Side-chain recognition between a minibinder and SoxY

The starting design is an 84-residue minibinder of three helices and a short strand, set against SoxY, a sulfur oxidation protein from Gammaproteobacteria. All structures and binding outcomes described here are computed, and none comes from an experiment.

Target sequence: MQGTLTRRRFSQAILAFAALATVPLRVFARNDEAFKAVNTDEAMKALFGDKPMTVDDSFEFKVPDIAEDGSIVPVTVSTEMEGVKSISLLVDANPNPLSARFHFMPGAVPEFKTRIKMGESSDVRAVIETADALYVSTKNVKVTLGGCGG

Starting binder: LEEQIRALLEELEALTAVNAAQYPQFMADYLEARREEYAELNAKLDEVAETGSEEVMAEVEAILDKLIRRLMVKPIEMNENYNQ

A model of the two together, with the target as the first chain:
């Protein structure tokens, strides 16, 4: 049965590939309203509507306490949570808080590292979306000007 | 079978190429983080090709399942003013 499950996953991967090739990327197009939002609440509403939100600090969300160079702030997110549809990164104090969105296939195990830009010290939020809820972790990152050449 | 797996990996790599063209630094960091897993997969595929071992094939399937579950095949969206 275990080999059958693995082969079923190979078949599912091929079917997902074929389905992706037949669906215009425009159907999954970037949410321009959310990326143009000028505060976190507006961005969150544009992305998720009224989906209920839970504070969740149990998934891996790593950002530095102090970023000496706000132009290259490392972010690591990892979760074994099932049913993740998307993960969004927001920086409250940026003129457009929504920094990045990552989308996941059914059955995915999200794990990634990226770099974001922060104009100044701010809360940084990682928002994990499932079908029923949002799971949010927030950390404060101080950005110094001492390491900044501009 | 090993050729079918290699062909699948090529197709999945083609799906990630859109992300790599738009976000080359992100995809470079992503692939570097998985370098050892890809190397292990390729070594075990070579071993299956030589031996036909069902045990090694089961190991290949486990590694491939893990890699597939972490693929960034869906479009990535980044703020153009604040991305890498």

The binder's strand runs alongside a target strand, with backbone hydrogen bonds from E77 and N79 to target R101 and S99. R69 pairs similarly with target V109. F26 lies against target F102, F112 and T114, while helices 1 and 3 meet target I14 and F10. Salt bridges join D29 to target R115 and R70 to target E111.

Each mutant is made from, and compared with, the best design so far, called the incumbent. Residues belong to the binder unless marked as the target's.

1. E11→D + D29→E + R34→L + R70→I ranks lower than the starting design. No reliable pose emerges. Both arginines that engage target E111 become hydrocarbon side chains, which may leave that acid without a partner, although the substitutions cannot be judged separately.

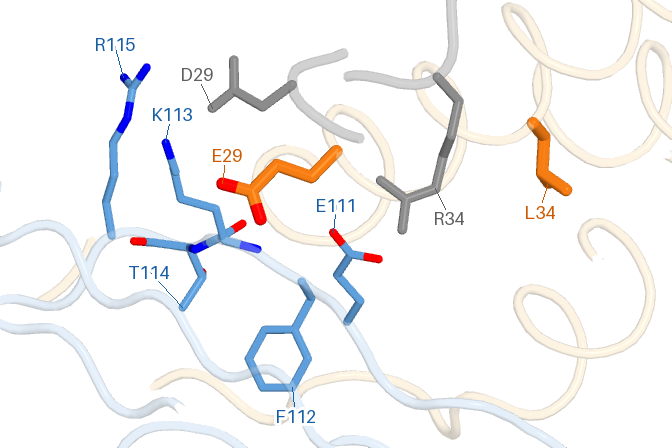
D29→E and R34→L overlaid on the earlier pose near target E111 and R115, with old side chains gray, new ones orange and target residues blue. Throughout, dashed lines are the polar contacts of just the one model drawn; only those that persist from model to model count as bonds in the text.

2. With L15→P + R69→K + Y82→V, predicted affinity falls. The binder's placement becomes uncertain. Proline may disrupt helix 1, lysine may miss arginine's hydrogen bond to the backbone of target G107, and valine offers target K117 less surface than tyrosine does.

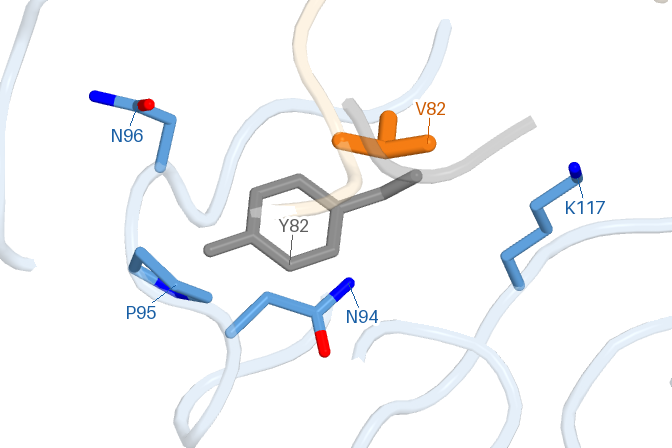
Y82→V beside target P95, N96 and K117.

3. R70→K + N79→K underperforms in silico, with no clear pose. Lysine preserves the charge facing target E111 but not arginine's geometry. At 79, a long cation may fit poorly where the compact amide rests against target F35 and S99.

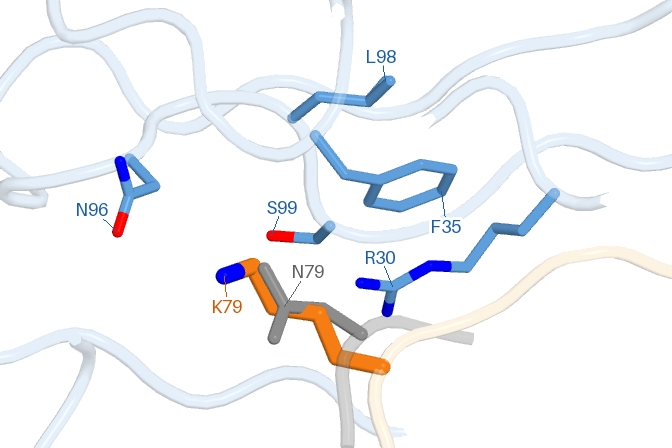
N79→K near target F35, L98 and S99.

4. R70→L + M72→Y + M78→Q greatly improves predicted binding and becomes the incumbent. The pose is different. L70 trades the salt bridge for packing against target V109 and E111. Whereas M72 touches target F104, Y72 pairs its backbone with target M105 and covers target G107 and A108. Residue 78 leaves target F102 to hydrogen-bond with target R30 and the backbone of target F35, L98 and S99. This backbone recognition plausibly helps, but no single substitution can claim the gain.

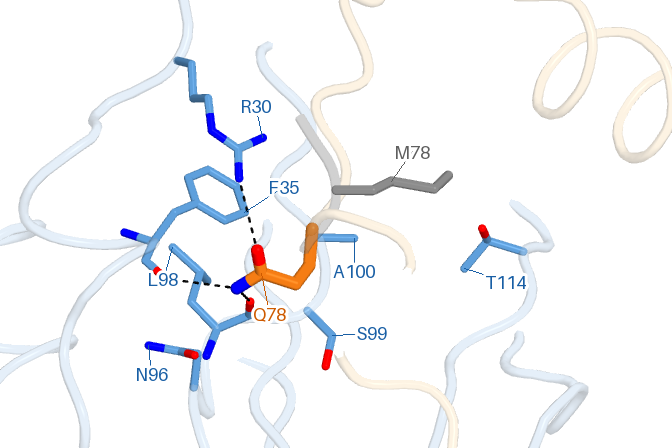
M78→Q among target R30, F35, L98 and S99.

5. F26→L + D29→G + E80→R ranks far lower. The model cannot place it securely. It lacks both the ring that meets target F102 and the acid that pairs with target R115, and glycine may loosen helix 2. The replaced E80 only grazes target K117.

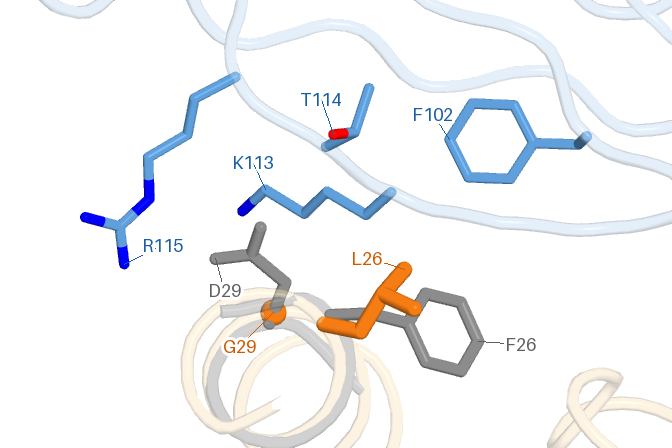
F26→L and D29→G overlaid on the earlier pose near target F102 and R115.

6. For Q25→Y + K66→R, predicted affinity rises, and both substitutions are carried forward. In a shifted pose, R66 forms a salt bridge with target E111, which lysine scarcely reaches. Y25 gives up glutamine's faint contact with target R115 and finds no lasting partner, so arginine is the likelier contributor.

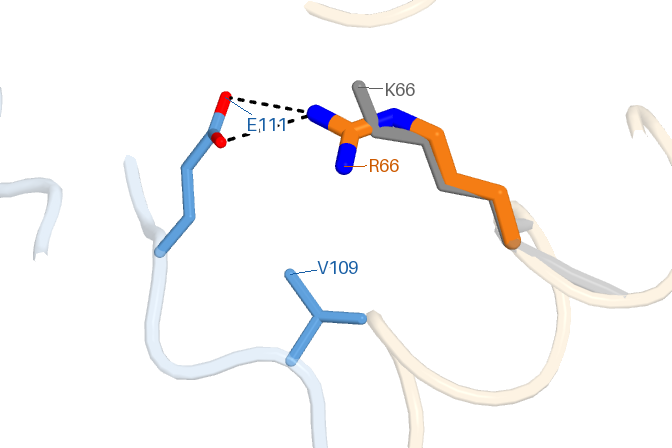
K66→R near target V109 and E111, with the old binder overlaid on the new pose.

7. Predicted binding is sharply reduced by D29→N + Y38→M + R69→V. No dependable pose remains. Asparagine cannot keep the salt bridge to target R115, and methionine removes a ring from target F10. Short, branched valine may cover target G107 to V109 less well than arginine.

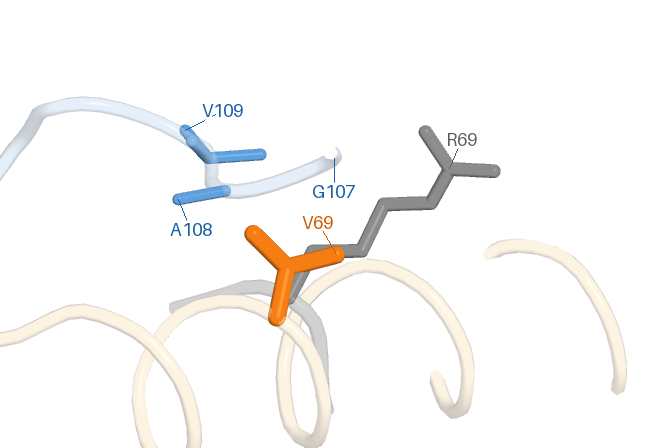
R69→V overlaid on the earlier pose beside target G107, A108 and V109.

8. E2→T + R34→H + R69→F + V73→W underperforms badly in silico, leaving the pose unresolved. Histidine is unlikely to sustain the salt bridge to target E111, and threonine may fall short of target Q2. The bulky rings may crowd the places where R69 meets target V109 and V73 meets target F102 and F104.

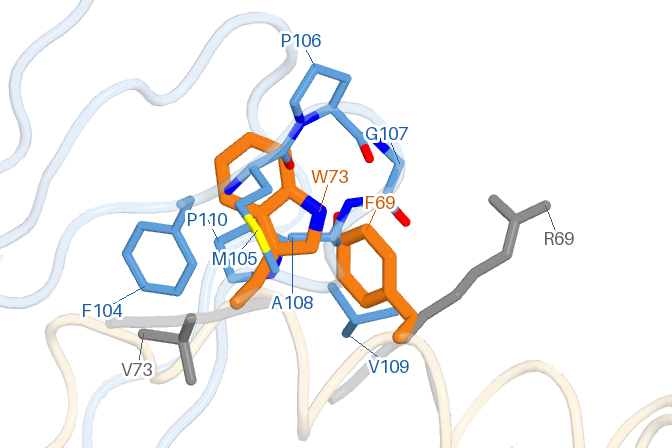
V73→W and R69→F overlaid on the earlier pose along target F104 to P110.

9. A33→E + R66→K + K74→L ranks much lower and has no settled placement. It puts a larger side chain against target K113 and withdraws the arginine paired with target E111. Leucine can still make the backbone bond to target H103, but may fit target F28 and M105 less well than flexible lysine.

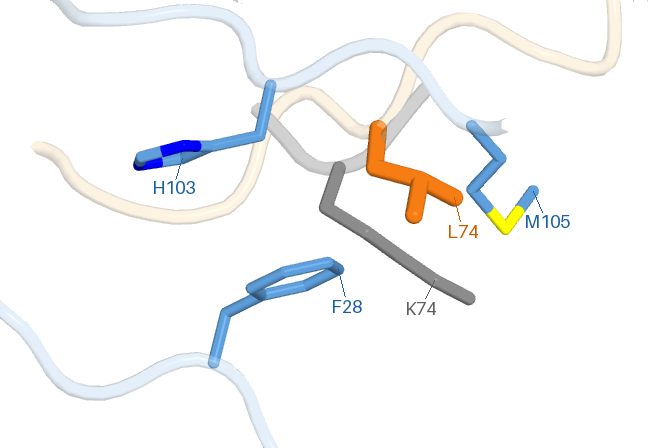
K74→L overlaid on the earlier pose near target F28, H103 and M105.

10. With T16→I + N42→A + Y72→A + Q78→L, predicted affinity falls steeply. The pose is uncertain. T16 and N42 have no regular target partners, so suspicion rests on losing the ring over target M105, G107 and A108, and the amide beside the backbone of target F35 and L98.

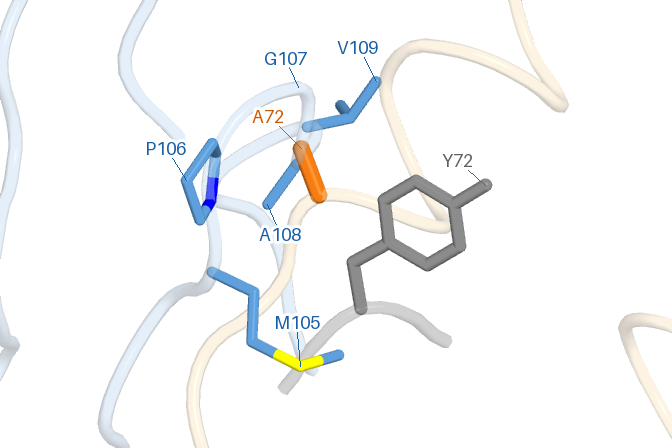
Y72→A overlaid on the earlier pose beside target M105 to V109.

11. T16→P + A33→E + L70→A + Q84→I ranks far below the incumbent, with no convincing pose. Alanine removes most of the side chain lying on target V109 and E111, and glutamate may crowd target K113. Neither T16 nor Q84 holds the target steadily, though proline could distort helix 1.

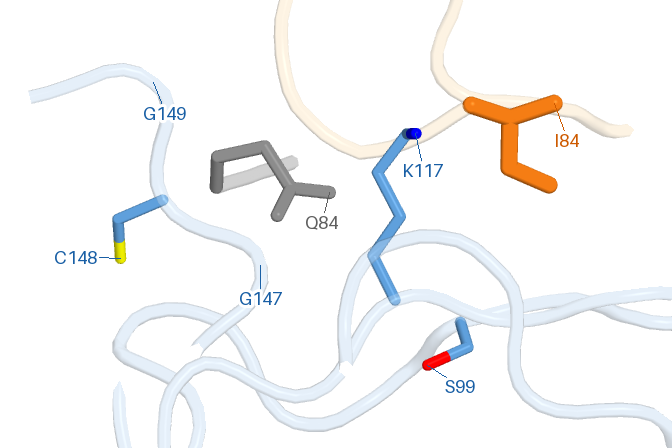
Q84→I overlaid on the earlier pose near target S99, K117 and C148.

12. L70→H + I76→E + E80→L greatly reduces predicted binding. H70 touches target V109 but no longer target E111. E76 keeps the backbone bond to target R101 and adds a hydrogen bond to target H103, but leaves target R30; residue 80 stays free. Although D29 gains contact with target K113, F26, A33 and R66 part from target F102, K113 and E111, respectively. These losses apparently outweigh the gains.

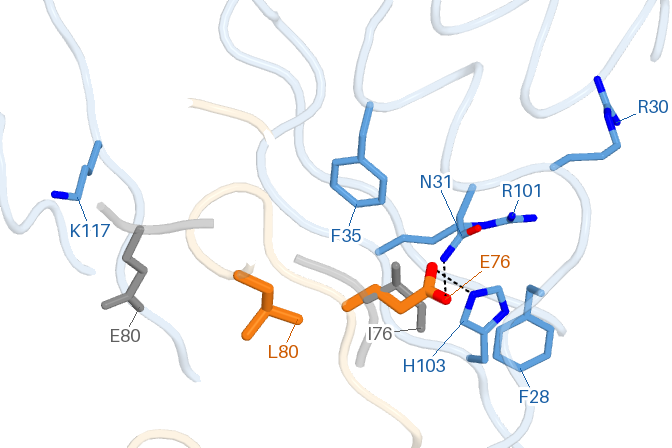
I76→E and E80→L with target F35, R101, H103 and K117.

13. A49→S + L70→Q underperforms by a wide margin in silico. No firm pose is found. Since A49 makes no persistent target contact, this comes close to a test of position 70 alone. Glutamine is near leucine in size but polar, suggesting that nonpolar packing against target V109 and E111 matters here.

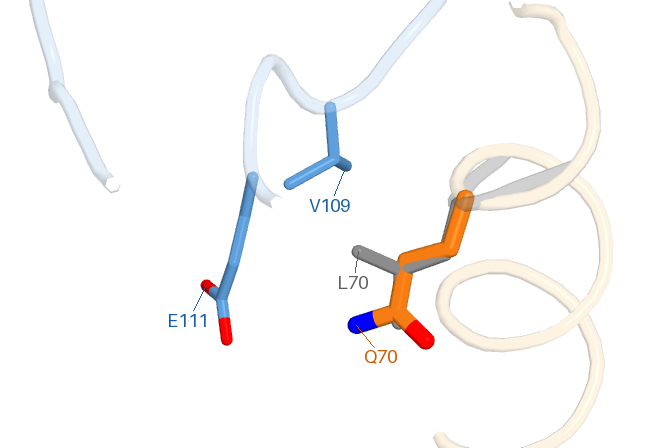
L70→Q overlaid on the earlier pose beside target V109 and E111.

14. For A17→N + Y38→F + Y72→V + K74→E, predicted affinity falls sharply, and placement is unreliable. Phenylalanine keeps a ring available to target F10. Likelier causes are the loss of tyrosine's broad surface over target M105, G107 and A108, and the charge reversal beside target F28 and H103.

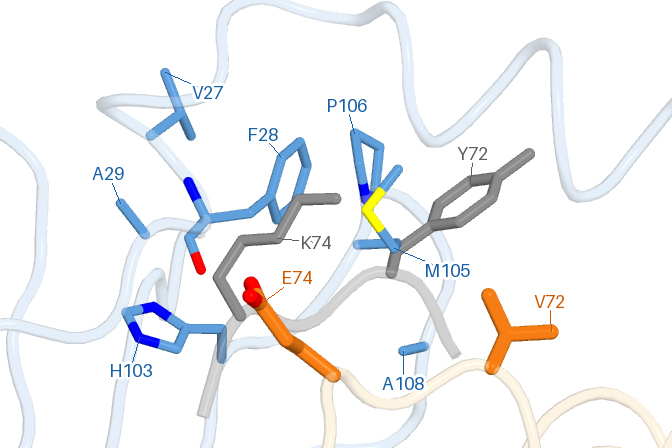
K74→E and Y72→V near target F28, H103, M105 and A108.

15. R69→M + Q78→F + E80→A ranks far lower, without a well-defined pose. Phenylalanine cannot reproduce glutamine's side-chain hydrogen bonding near target F35 and L98, and methionine removes the charged tip beside target G107 to V109. Either could matter more than the unengaged position 80.

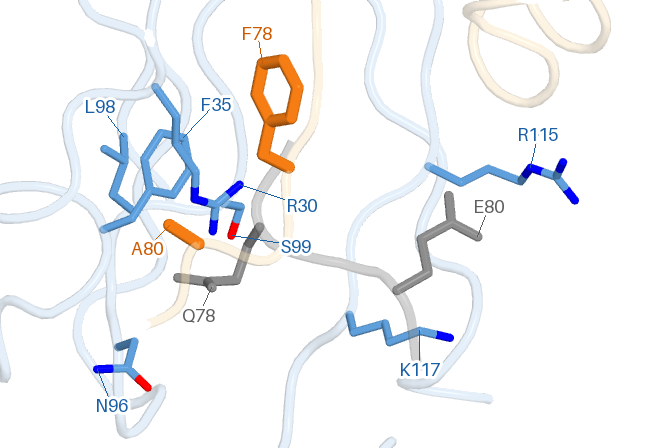
Q78→F and E80→A overlaid on the earlier pose near target F35, L98, S99 and K117.

16. Predicted binding is much reduced with R6→Y + L12→V + Y38→F + P75→V. The binder has no assured position. In the incumbent, L12 and Y38 both meet target F10, P75 rests on target F102, and R6 merely brushes target Q2 and L5. Disturbing both aromatic patches at once may be responsible.

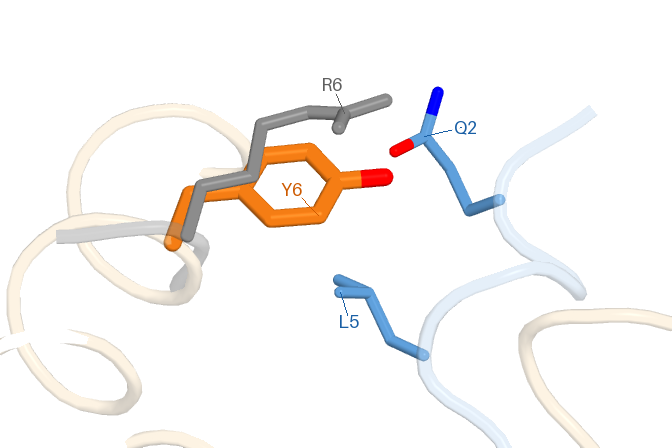
R6→Y overlaid on the earlier pose near target Q2 and L5.

17. E2→F + L12→M + N83→Q underperforms heavily in silico and yields no trustworthy pose. Phenylalanine forfeits glutamate's hydrogen bond to target Q2, while the other substitutions are mild ones near target F10 and K117. The contacts do not readily explain so large a drop.

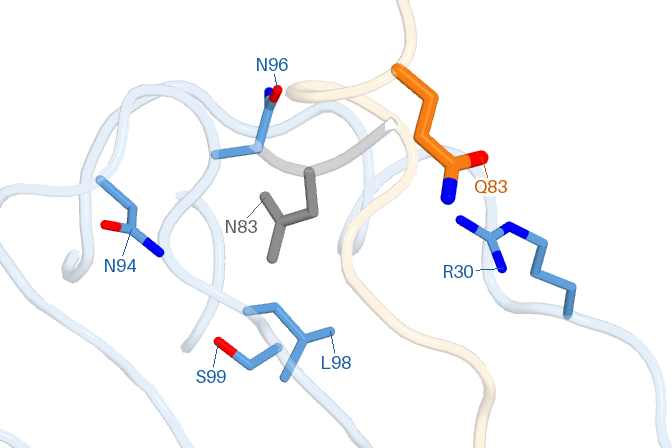
N83→Q overlaid on the earlier pose near target N96, L98 and S99.

18. E13→Q + P75→A + E77→D + E80→P ranks higher and becomes the incumbent. The pose shifts. Whereas P75 rests on target F102, A75 meets target F28 and pairs with the backbone of target H103, perhaps helped by the amide hydrogen that proline lacks. D77 replaces a backbone hydrogen bond to target R30 with a salt bridge, and pairs with the backbone of target R101. Q13 skims the target helix, and P80 has no steady partner. Elsewhere, F26 moves from target F102 to F112, Q22 reaches target L25, D29 replaces A33 against target K113, and R66 leaves target E111.

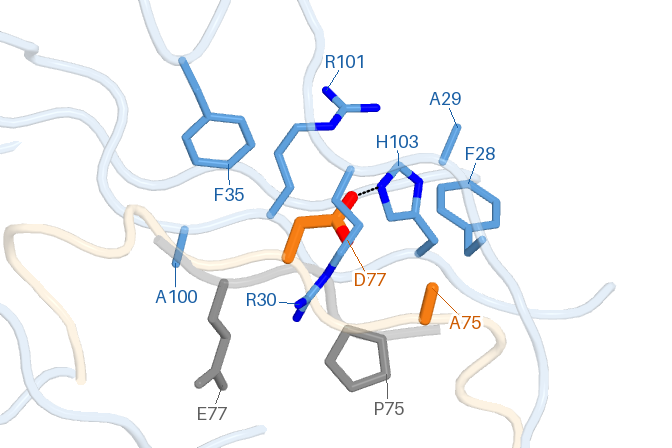
E77→D and P75→A beside target F28, R30, R101 and H103.

Mutant 18 is the best design overall and ranks far above the start in silico. It carries E13→Q + Q25→Y + K66→R + R70→L + M72→Y + P75→A + E77→D + M78→Q + E80→P.

Final binder: LEEQIRALLEELQALTAVNAAQYPYFMADYLEARREEYAELNAKLDEVAETGSEEVMAEVEAILDRLIRLLYVKAIDQNPNYNQ

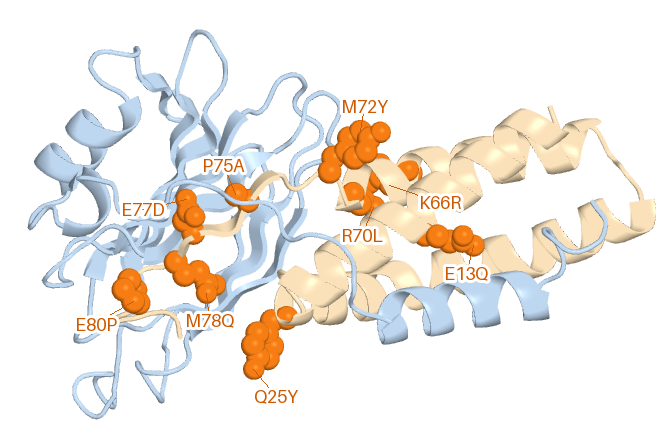
The final complex, with the target pale blue, the binder pale orange and side chains that differ from the start as orange spheres.

The predictions favor a binder that pairs its backbone with the target stretch from S99 to V109, here through positions 69, 72, 74, 75, 77 and 79. The preferred side chains are arginine at 69, nonpolar leucine at 70, aromatic tyrosine at 72, lysine at 74, small alanine at 75, a hydrophobe at 76 and a short acid at 77 facing target R30. Amides are favored at 78 and 79, although N79 finally holds the site at target F35, L98 and S99 that Q78 occupies earlier.

The helices add nonpolar packing, with L9 and L41 on target F10 and F26 on target F112. They also match charges, with R34, D46 and R66 facing target E111, R7 and E80, respectively.

The predictions disfavor small or polar replacements for L70, small residues at 72, hydrophobes at 78, proline within helix 1, and loss of D29, R34 or R69. Because every mutant combines substitutions, each of these preferences remains an inference.